A phenylalanine stands in a surface loop of our target, ferrous iron transport protein A from Micrococcales, beside a site built from strands and helices. We started with a nanobody modelled against that site. Nothing was tested at the bench: the structures and all effects on binding were computed.

Target sequence: MTLHESPVGASFRVTAVRLSAPAALRLSEMGIRLGTLAYVSQRAAFGGRVVAVAGSRFALDGGTAGLIDVEALAGRP

Starting nanobody: QVQLVESGGGLVQPGGSLRLSCAASGFDFGDISFAWFRQAPGKEREGVSWLSAFSGTATYVDSVKDRFTISRHNANNTVYLQMNMLKPEDTAIYYCAAVSAIVRIRRGGPTVYWGQGTQVTVSS

Structure prediction before any mutation:
């Protein structure tokens, strides 16, 4: 599944980042990369999601969220 | 620093077409996602279409699907909304909006930048 399809409160692990190299690098600089553990804290503008990673929060637009593959984690933050 | 300037609005007959433009300036456009919103008299501002910076994916609300097309010309940092088959229900002030496609936030949501709006009136 993708991050775009993840509901508020869902915890997940990143399984793929299908963005161009510059965009993937920007995500990696923010701590969002293959294997990252995070959760969806809010909806964001433009169909997006706010994700919480290691005590920080990041807003991703809906198109970006649709290119990040995730696996849901059972109730874990 | 960020400036969004809409143009291309006007009066048009039902079934007609208009192309709205949003000229954007003020920062690195590679990271910026754009949207069009509209606000009819007495109604709340509603999203119409948005275009993701990184995916290039265009999204539309159902009421405008197959009639409106959002696009971006990177060379002149301009976003367009091509509106075809216009209906009286499309009458509204149309706003260009921009947000960083990925941004760290401290509280609330990301900052959304707004243009001043351009009037579109669809009437016989």
């Amino acid at each position: 599944m993708t991050l775009h399809e993840s509901p508020v409160g869902a915890s997940f692990r990143v399984t793929a980042v299908r963005l161009s190299a510059p965009a993937a690098l920007r995500l990696s600089e923010m701590g969002i990369r293959l294997g990252t553990l995070a959760y969806v804290s809010q909806r964001a503008a433009f169909g997006g999601r706010v994700v919480a990673v290691a005590g920080s929060r990041f807003a991703l637009d809906g198109g970006t969220a649709g290119l990040i593959d995730v696996e849901a984690l059972a109730g874990r933050p | 620093q960020v400036q969004l300037v809409e143009s291309g609005g006007g009066l048009v007959q039902p079934g007609g077409s208009l192309r709205l433009s949003c000229a954007a300036s003020g920062f690195d456009f590679g990271d910026i996602s754009f949207a069009w919103f509209r606000q009819a008299p007495g109604k709340e501002r509603e999203g119409v279409s948005w275009l993701s910076a990184f995916s290039g994916t265009a999204t539309y609300v159902d009421s405008v699907k197959d009639r409106f097309t959002i696009s971006r010309h990177n060379a002149n940092n301009t976003v367009y909304l091509q509106m075809n088959m216009l209906k009286p229900e499309d009458t509204a002030i149309y706003y260009c909006a921009a947000v960083s496609a990925i941004v760290r936030i401290r509280r609330g949501g990301p900052t959304v930048y707004w243009g001043q709006g351009t009037q579109v009136t669809v009437s016989s």

Numbering runs sequentially along each chain, without an antibody scheme. That phenylalanine, the target's F46, was surrounded by nanobody side chains, including F37 and W50. The nanobody's CDR3 paired backbone to backbone with target R57, A59 and D61, and set I102 against a helix. Its S33 and S52 hydrogen-bonded to target D61, while its D31 formed a salt bridge with target R26.

Every mutation was in the nanobody. Each mutant was compared with the parent sequence, the best design up to that point, and its mutations were kept only if it did better.

## Mutant 1

With A98V, A101R, R104Y and P110E in CDR3, predicted affinity decreased sharply. In the parent sequence, A101 had bonded to the backbone of target D61, R104 had touched S56 and F58, and P110 had rested on A59. The model could not place the mutant reliably, so the cause remained unclear.

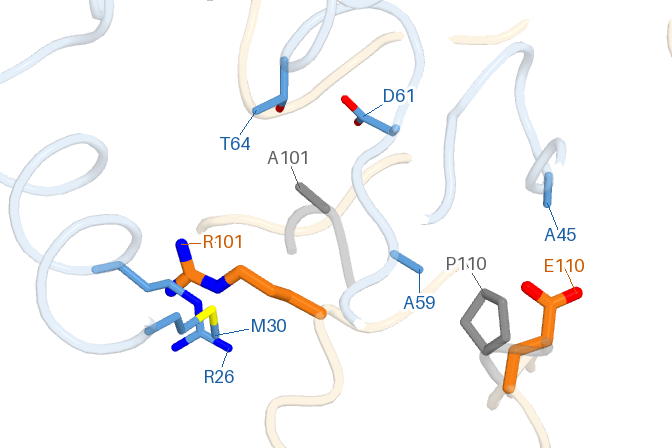
A101R and P110E overlaid on the parent's pose near target R26, A59 and D61, with old side chains gray, new ones orange and target residues blue. Only one of the repeated predictions is pictured each time, with dashes for its possible hydrogen bonds; the text follows the consensus of the predictions, so the two can differ.

## Mutant 2

For I102L, I105V and R107S, the model expected binding to rise. L102 gave up a backbone hydrogen bond to target R26 but nestled among R26, L27, M30 and L60, a largely greasy patch suited to leucine. V105 kept the pairing with target R57 and traded V50 for F58, while position 107 remained peripheral. Better packing may explain the gain, and all three CDR3 mutations entered the parent sequence.

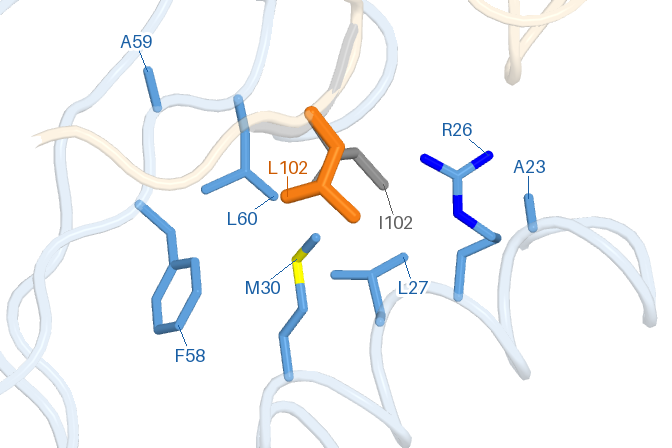
I102L among target R26, L27, M30 and L60.

## Mutant 3

Per the model, S33T in CDR1 and S52N in CDR2 probably lowered affinity. Both positions still hydrogen-bonded to target D61, and N52 also reached T64. However, the nanobody's S55 lost target G63 and L67, suggesting that the larger side chains nudged CDR2 away.

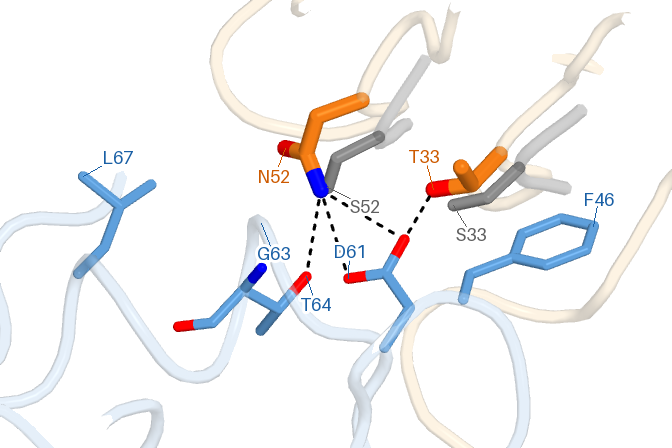
S52N and S33T near target F46, D61 and T64.

## Mutant 4

The computed verdict on F34L in CDR1 and A53L in CDR2 was a weaker binder. Before and after, these positions only grazed target F46 and D61, respectively, so the contacts offered no explanation.

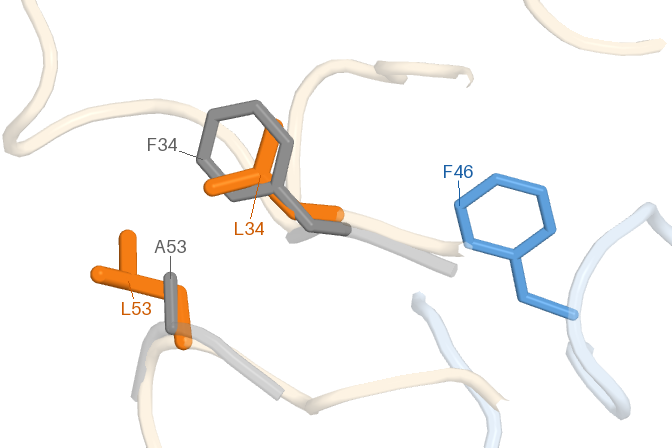
A53L and F34L with target F46.

## Mutant 5

With F54L, V99T, S100A and G109P, predicted affinity increased. In CDR2, L54 kept target A23 and added T64, to which the neighbouring S52 now hydrogen-bonded. In CDR3, T99 stayed against target F46, A100 made no lasting contact, and P109 took over target A44 from P110. Proline may have stiffened the loop, though no mutation was tested alone. All four joined the parent sequence.

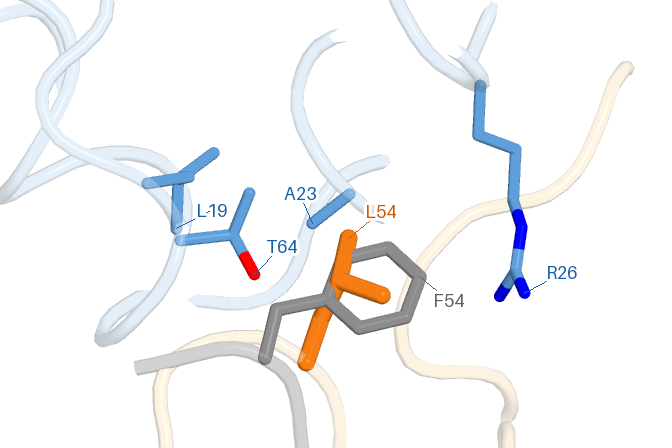
F54L beside target A23, R26 and T64.

## Mutant 6

For D31E and L102R, the model expected binding to fall steeply. E31 preserved the salt bridge with target R26. R102, however, lost target L27 and L60 and brought its positive charge close to R26. That mismatch in a hydrophobic patch seemed the likelier culprit.

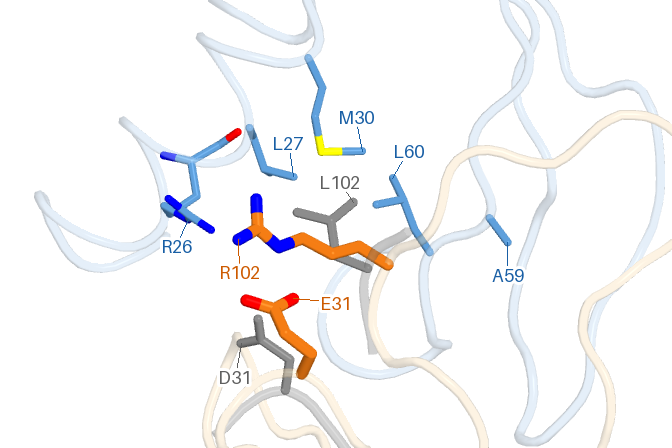
L102R and D31E near target R26, L27 and M30.

## Mutant 7

According to the model, S33A, S52L, T99R and L102I probably cut affinity severely. Replacing both serines removed their hydrogen bonds to target D61, and I102 lost target R26 and L60. R99 reached the backbone of target A45 and A59, but the nanobody's F37 left F46. The new bonds apparently could not make up for the losses.

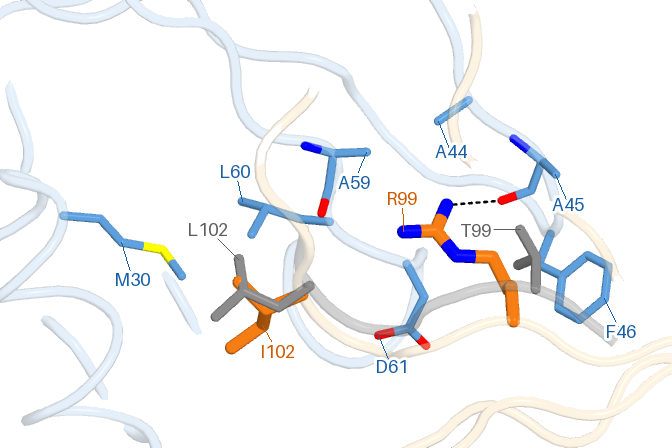
L102I and T99R near target M30, F46, A59 and D61.

## Mutant 8

F34Y, S52T and A97E came out as a much worse predicted binder. Y34 remained marginal, while T52, despite its hydroxyl, lost the hydrogen bonds to target D61 and T64. E97 put a carboxylate against target F46, where alanine had been. Either of those last two changes could have been costly.

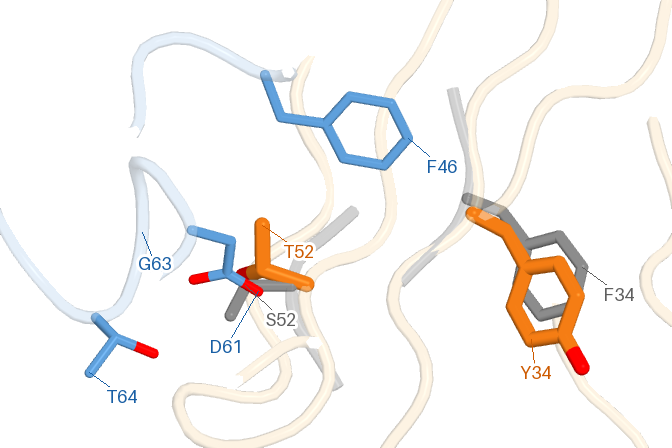
S52T and F34Y near target F46, D61 and T64.

## Mutant 9

With T57V, L102I and P109G, modelled affinity decreased. Position 57, in CDR2, stayed at the fringe. I102 kept target L27, M30 and L60 but lost R26, and G109 handed target A44 back to P110. Undoing two previously adopted mutations may have loosened the fit of CDR3.

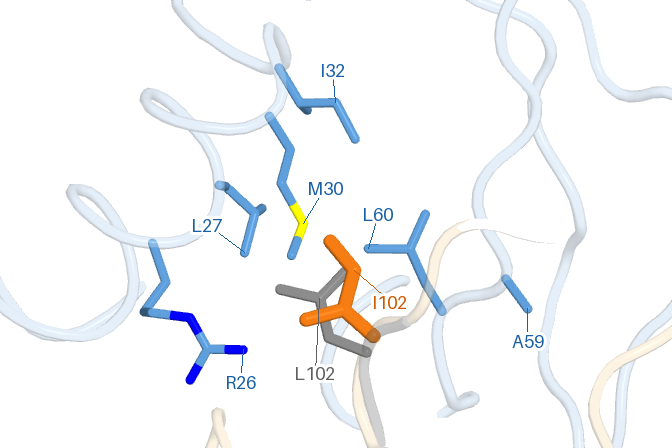
L102I among target R26, L27, M30 and L60.

## Mutant 10

For S52A, R104T and G108N, the model expected a large drop in binding. A52 had no hydroxyl for target D61 and T64, and the shorter T104 kept target F58 but lost the bond to S56. N108 hardly engaged. New backbone bonds from the nanobody's R106 and S107 apparently did not compensate.

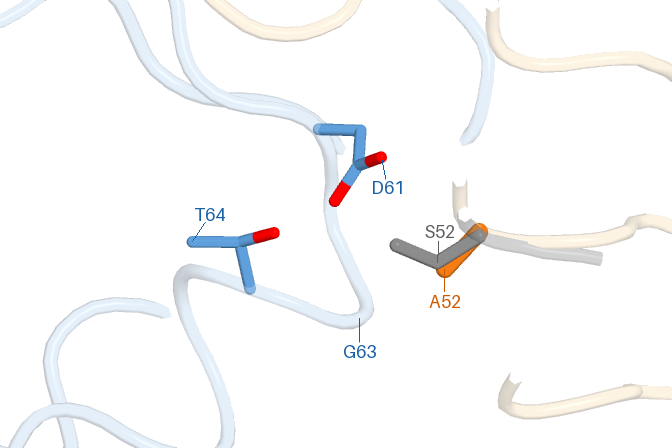
S52A facing target D61, G63 and T64.

## Mutant 11

Per the model, D31I, S33A, W50R and A97P probably weakened binding. I31 still touched target R26 without a salt bridge, and A33 lost its hydrogen bond to D61. R50 and P97 both stayed against target F46, with R50 also bonding to H4. The lost polar contacts, or the missing tryptophan ring, could account for the decline.

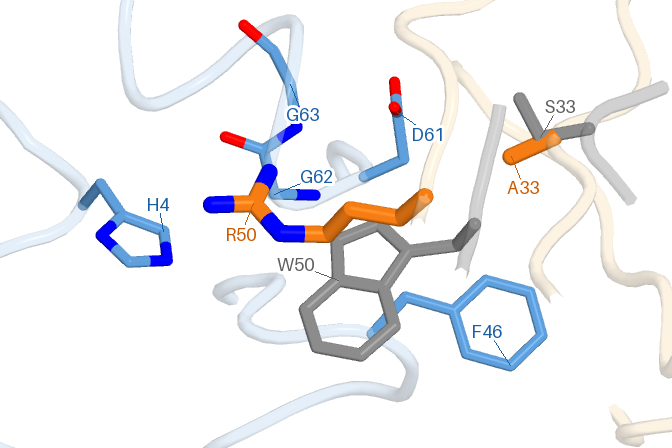
W50R and S33A near target H4, F46 and D61.

## Mutant 12

The computed verdict on A58T in CDR2 and T111P in CDR3 was a stronger binder. Neither position touched the target consistently, before or after, although the nanobody's V112 gained target F46 as S33 lost it. Any benefit was presumably indirect, perhaps through loop shape. Both mutations passed into the parent sequence.

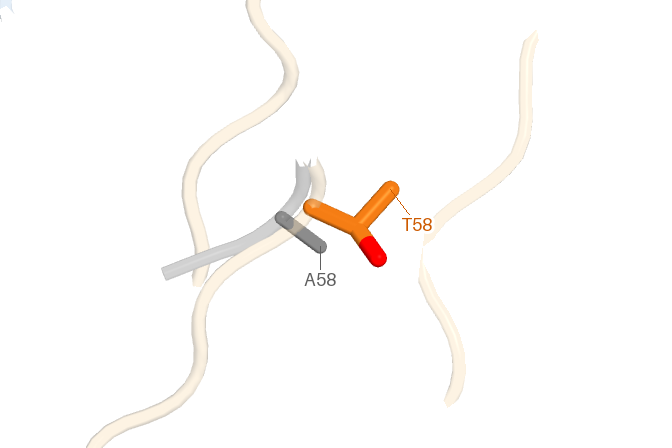
A58T, with no target residue close enough to draw.

## Mutant 13

With D31S, L102I and V112R, predicted affinity decreased greatly. S31 gave up the salt bridge to target R26, and R112 scarcely reached F46, which valine had covered. I102 retained all of leucine's partners, so the other two mutations looked more suspect.

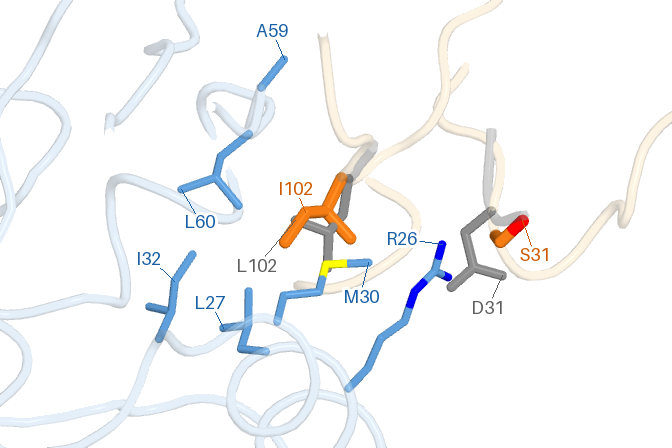
L102I and D31S near target R26, L27 and M30.

## Mutant 14

For G30L, F34I, S52E and A97P, the model expected binding to fall a long way. L30 and I34 made little or no contact, and P97 stayed against target F46. E52 replaced a hydrogen bond to target D61 with a neighbouring negative charge, so repulsion plausibly contributed.

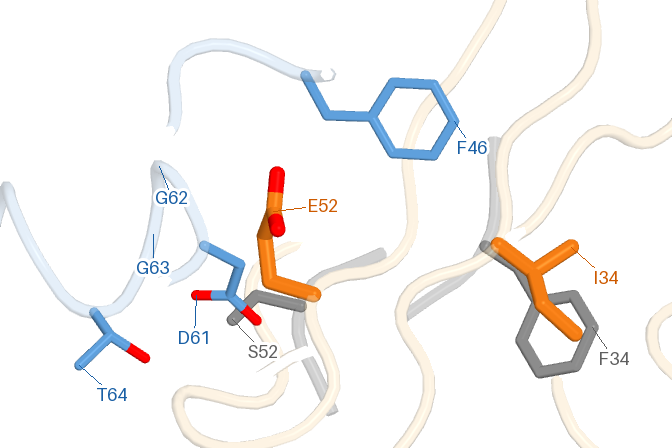
S52E and F34I near target F46, D61 and G63.

## Mutant 15

In the model, S33F, S52G and V103A probably reduced affinity drastically. A103 kept its backbone pairing with target A59, and F33 touched F46. But neither F33 nor G52 could offer the hydroxyls that had held target D61, a likely reason for the loss.

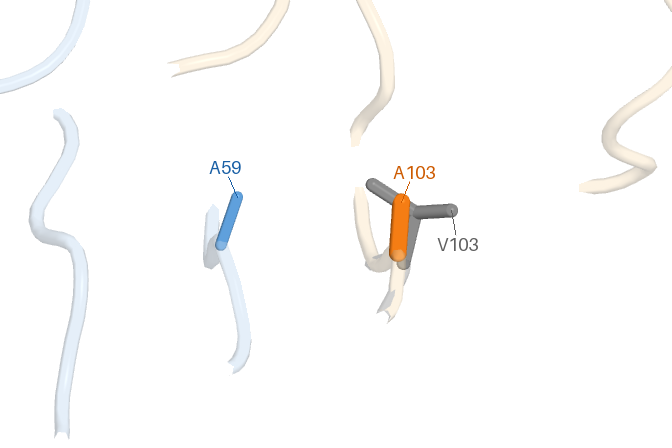
V103A beside target A59.

## Mutant 16

S52H, V105L and G108R were predicted to make a far poorer binder. L105 added contacts with target V50 and A59, while R108 only brushed R57. H52 bonded to the backbone of target G63 instead of to D61, again suggesting that serine fitted this spot better.

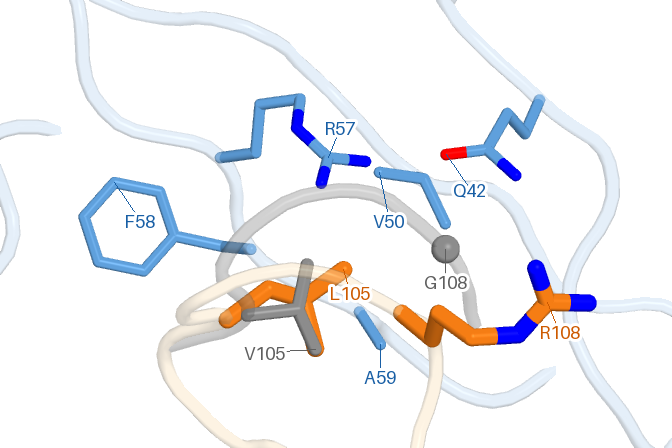
V105L and G108R near target V50, R57 and F58.

## Mutant 17

With W50I, T57I, A101K and R104D, modelled affinity decreased sharply. Apart from the peripheral T57, the original residues had held target F46, D61, S56 and F58. No trustworthy pose emerged, so we could not tell which contacts failed.

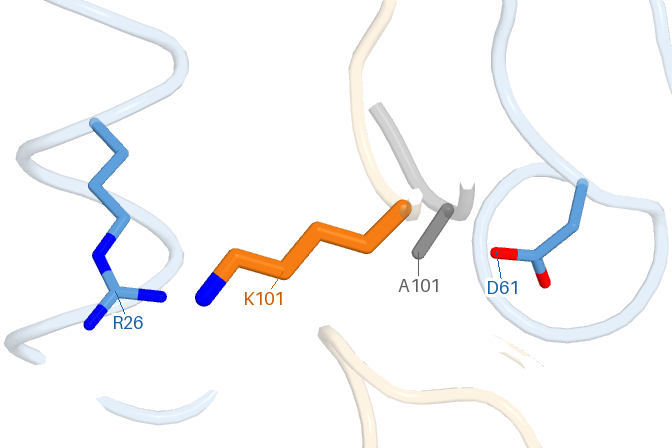
A101K near target R26 and D61.

## What the predictions favored

The best design was mutant 12, carrying F54L, A58T, V99T, S100A, I102L, I105V, R107S, G109P and T111P. It was predicted to bind far better than the starting nanobody, with a confidently modelled interface.

Final nanobody: QVQLVESGGGLVQPGGSLRLSCAASGFDFGDISFAWFRQAPGKEREGVSWLSALSGTTTYVDSVKDRFTISRHNANNTVYLQMNMLKPEDTAIYYCAATAALVRVRSGPPPVYWGQGTQVTVSS

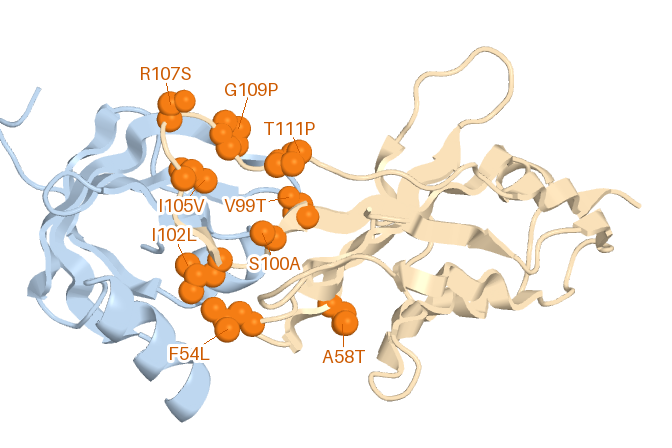
The final complex, with the target pale blue, the nanobody pale orange and the mutated side chains as orange spheres.

Because mutations always came in groups, these preferences are inferences. The predictions favored surrounding target F46 with uncharged side chains, here A35, F37, W50, A97, T99 and V112. They favored backbone pairing from nanobody positions 101, 103 and 105 to target D61, A59 and R57, with R104 reaching S56 and F58, and prolines against A44 and A59.

On the helical side, they favored nanobody leucines at 102, against target L27, M30 and L60, and at 54, against A23, with D31 countering target R26. Target D61 was best served by serines at 33 and 52: every mutant that replaced either was predicted to be worse.

The predictions argued against positive charge at 102 beside target R26, negative charge at 52 beside target D61, and new charges around target F46. They also disfavored changing A101 and R104 together, which both times left the model unable to place the nanobody with confidence.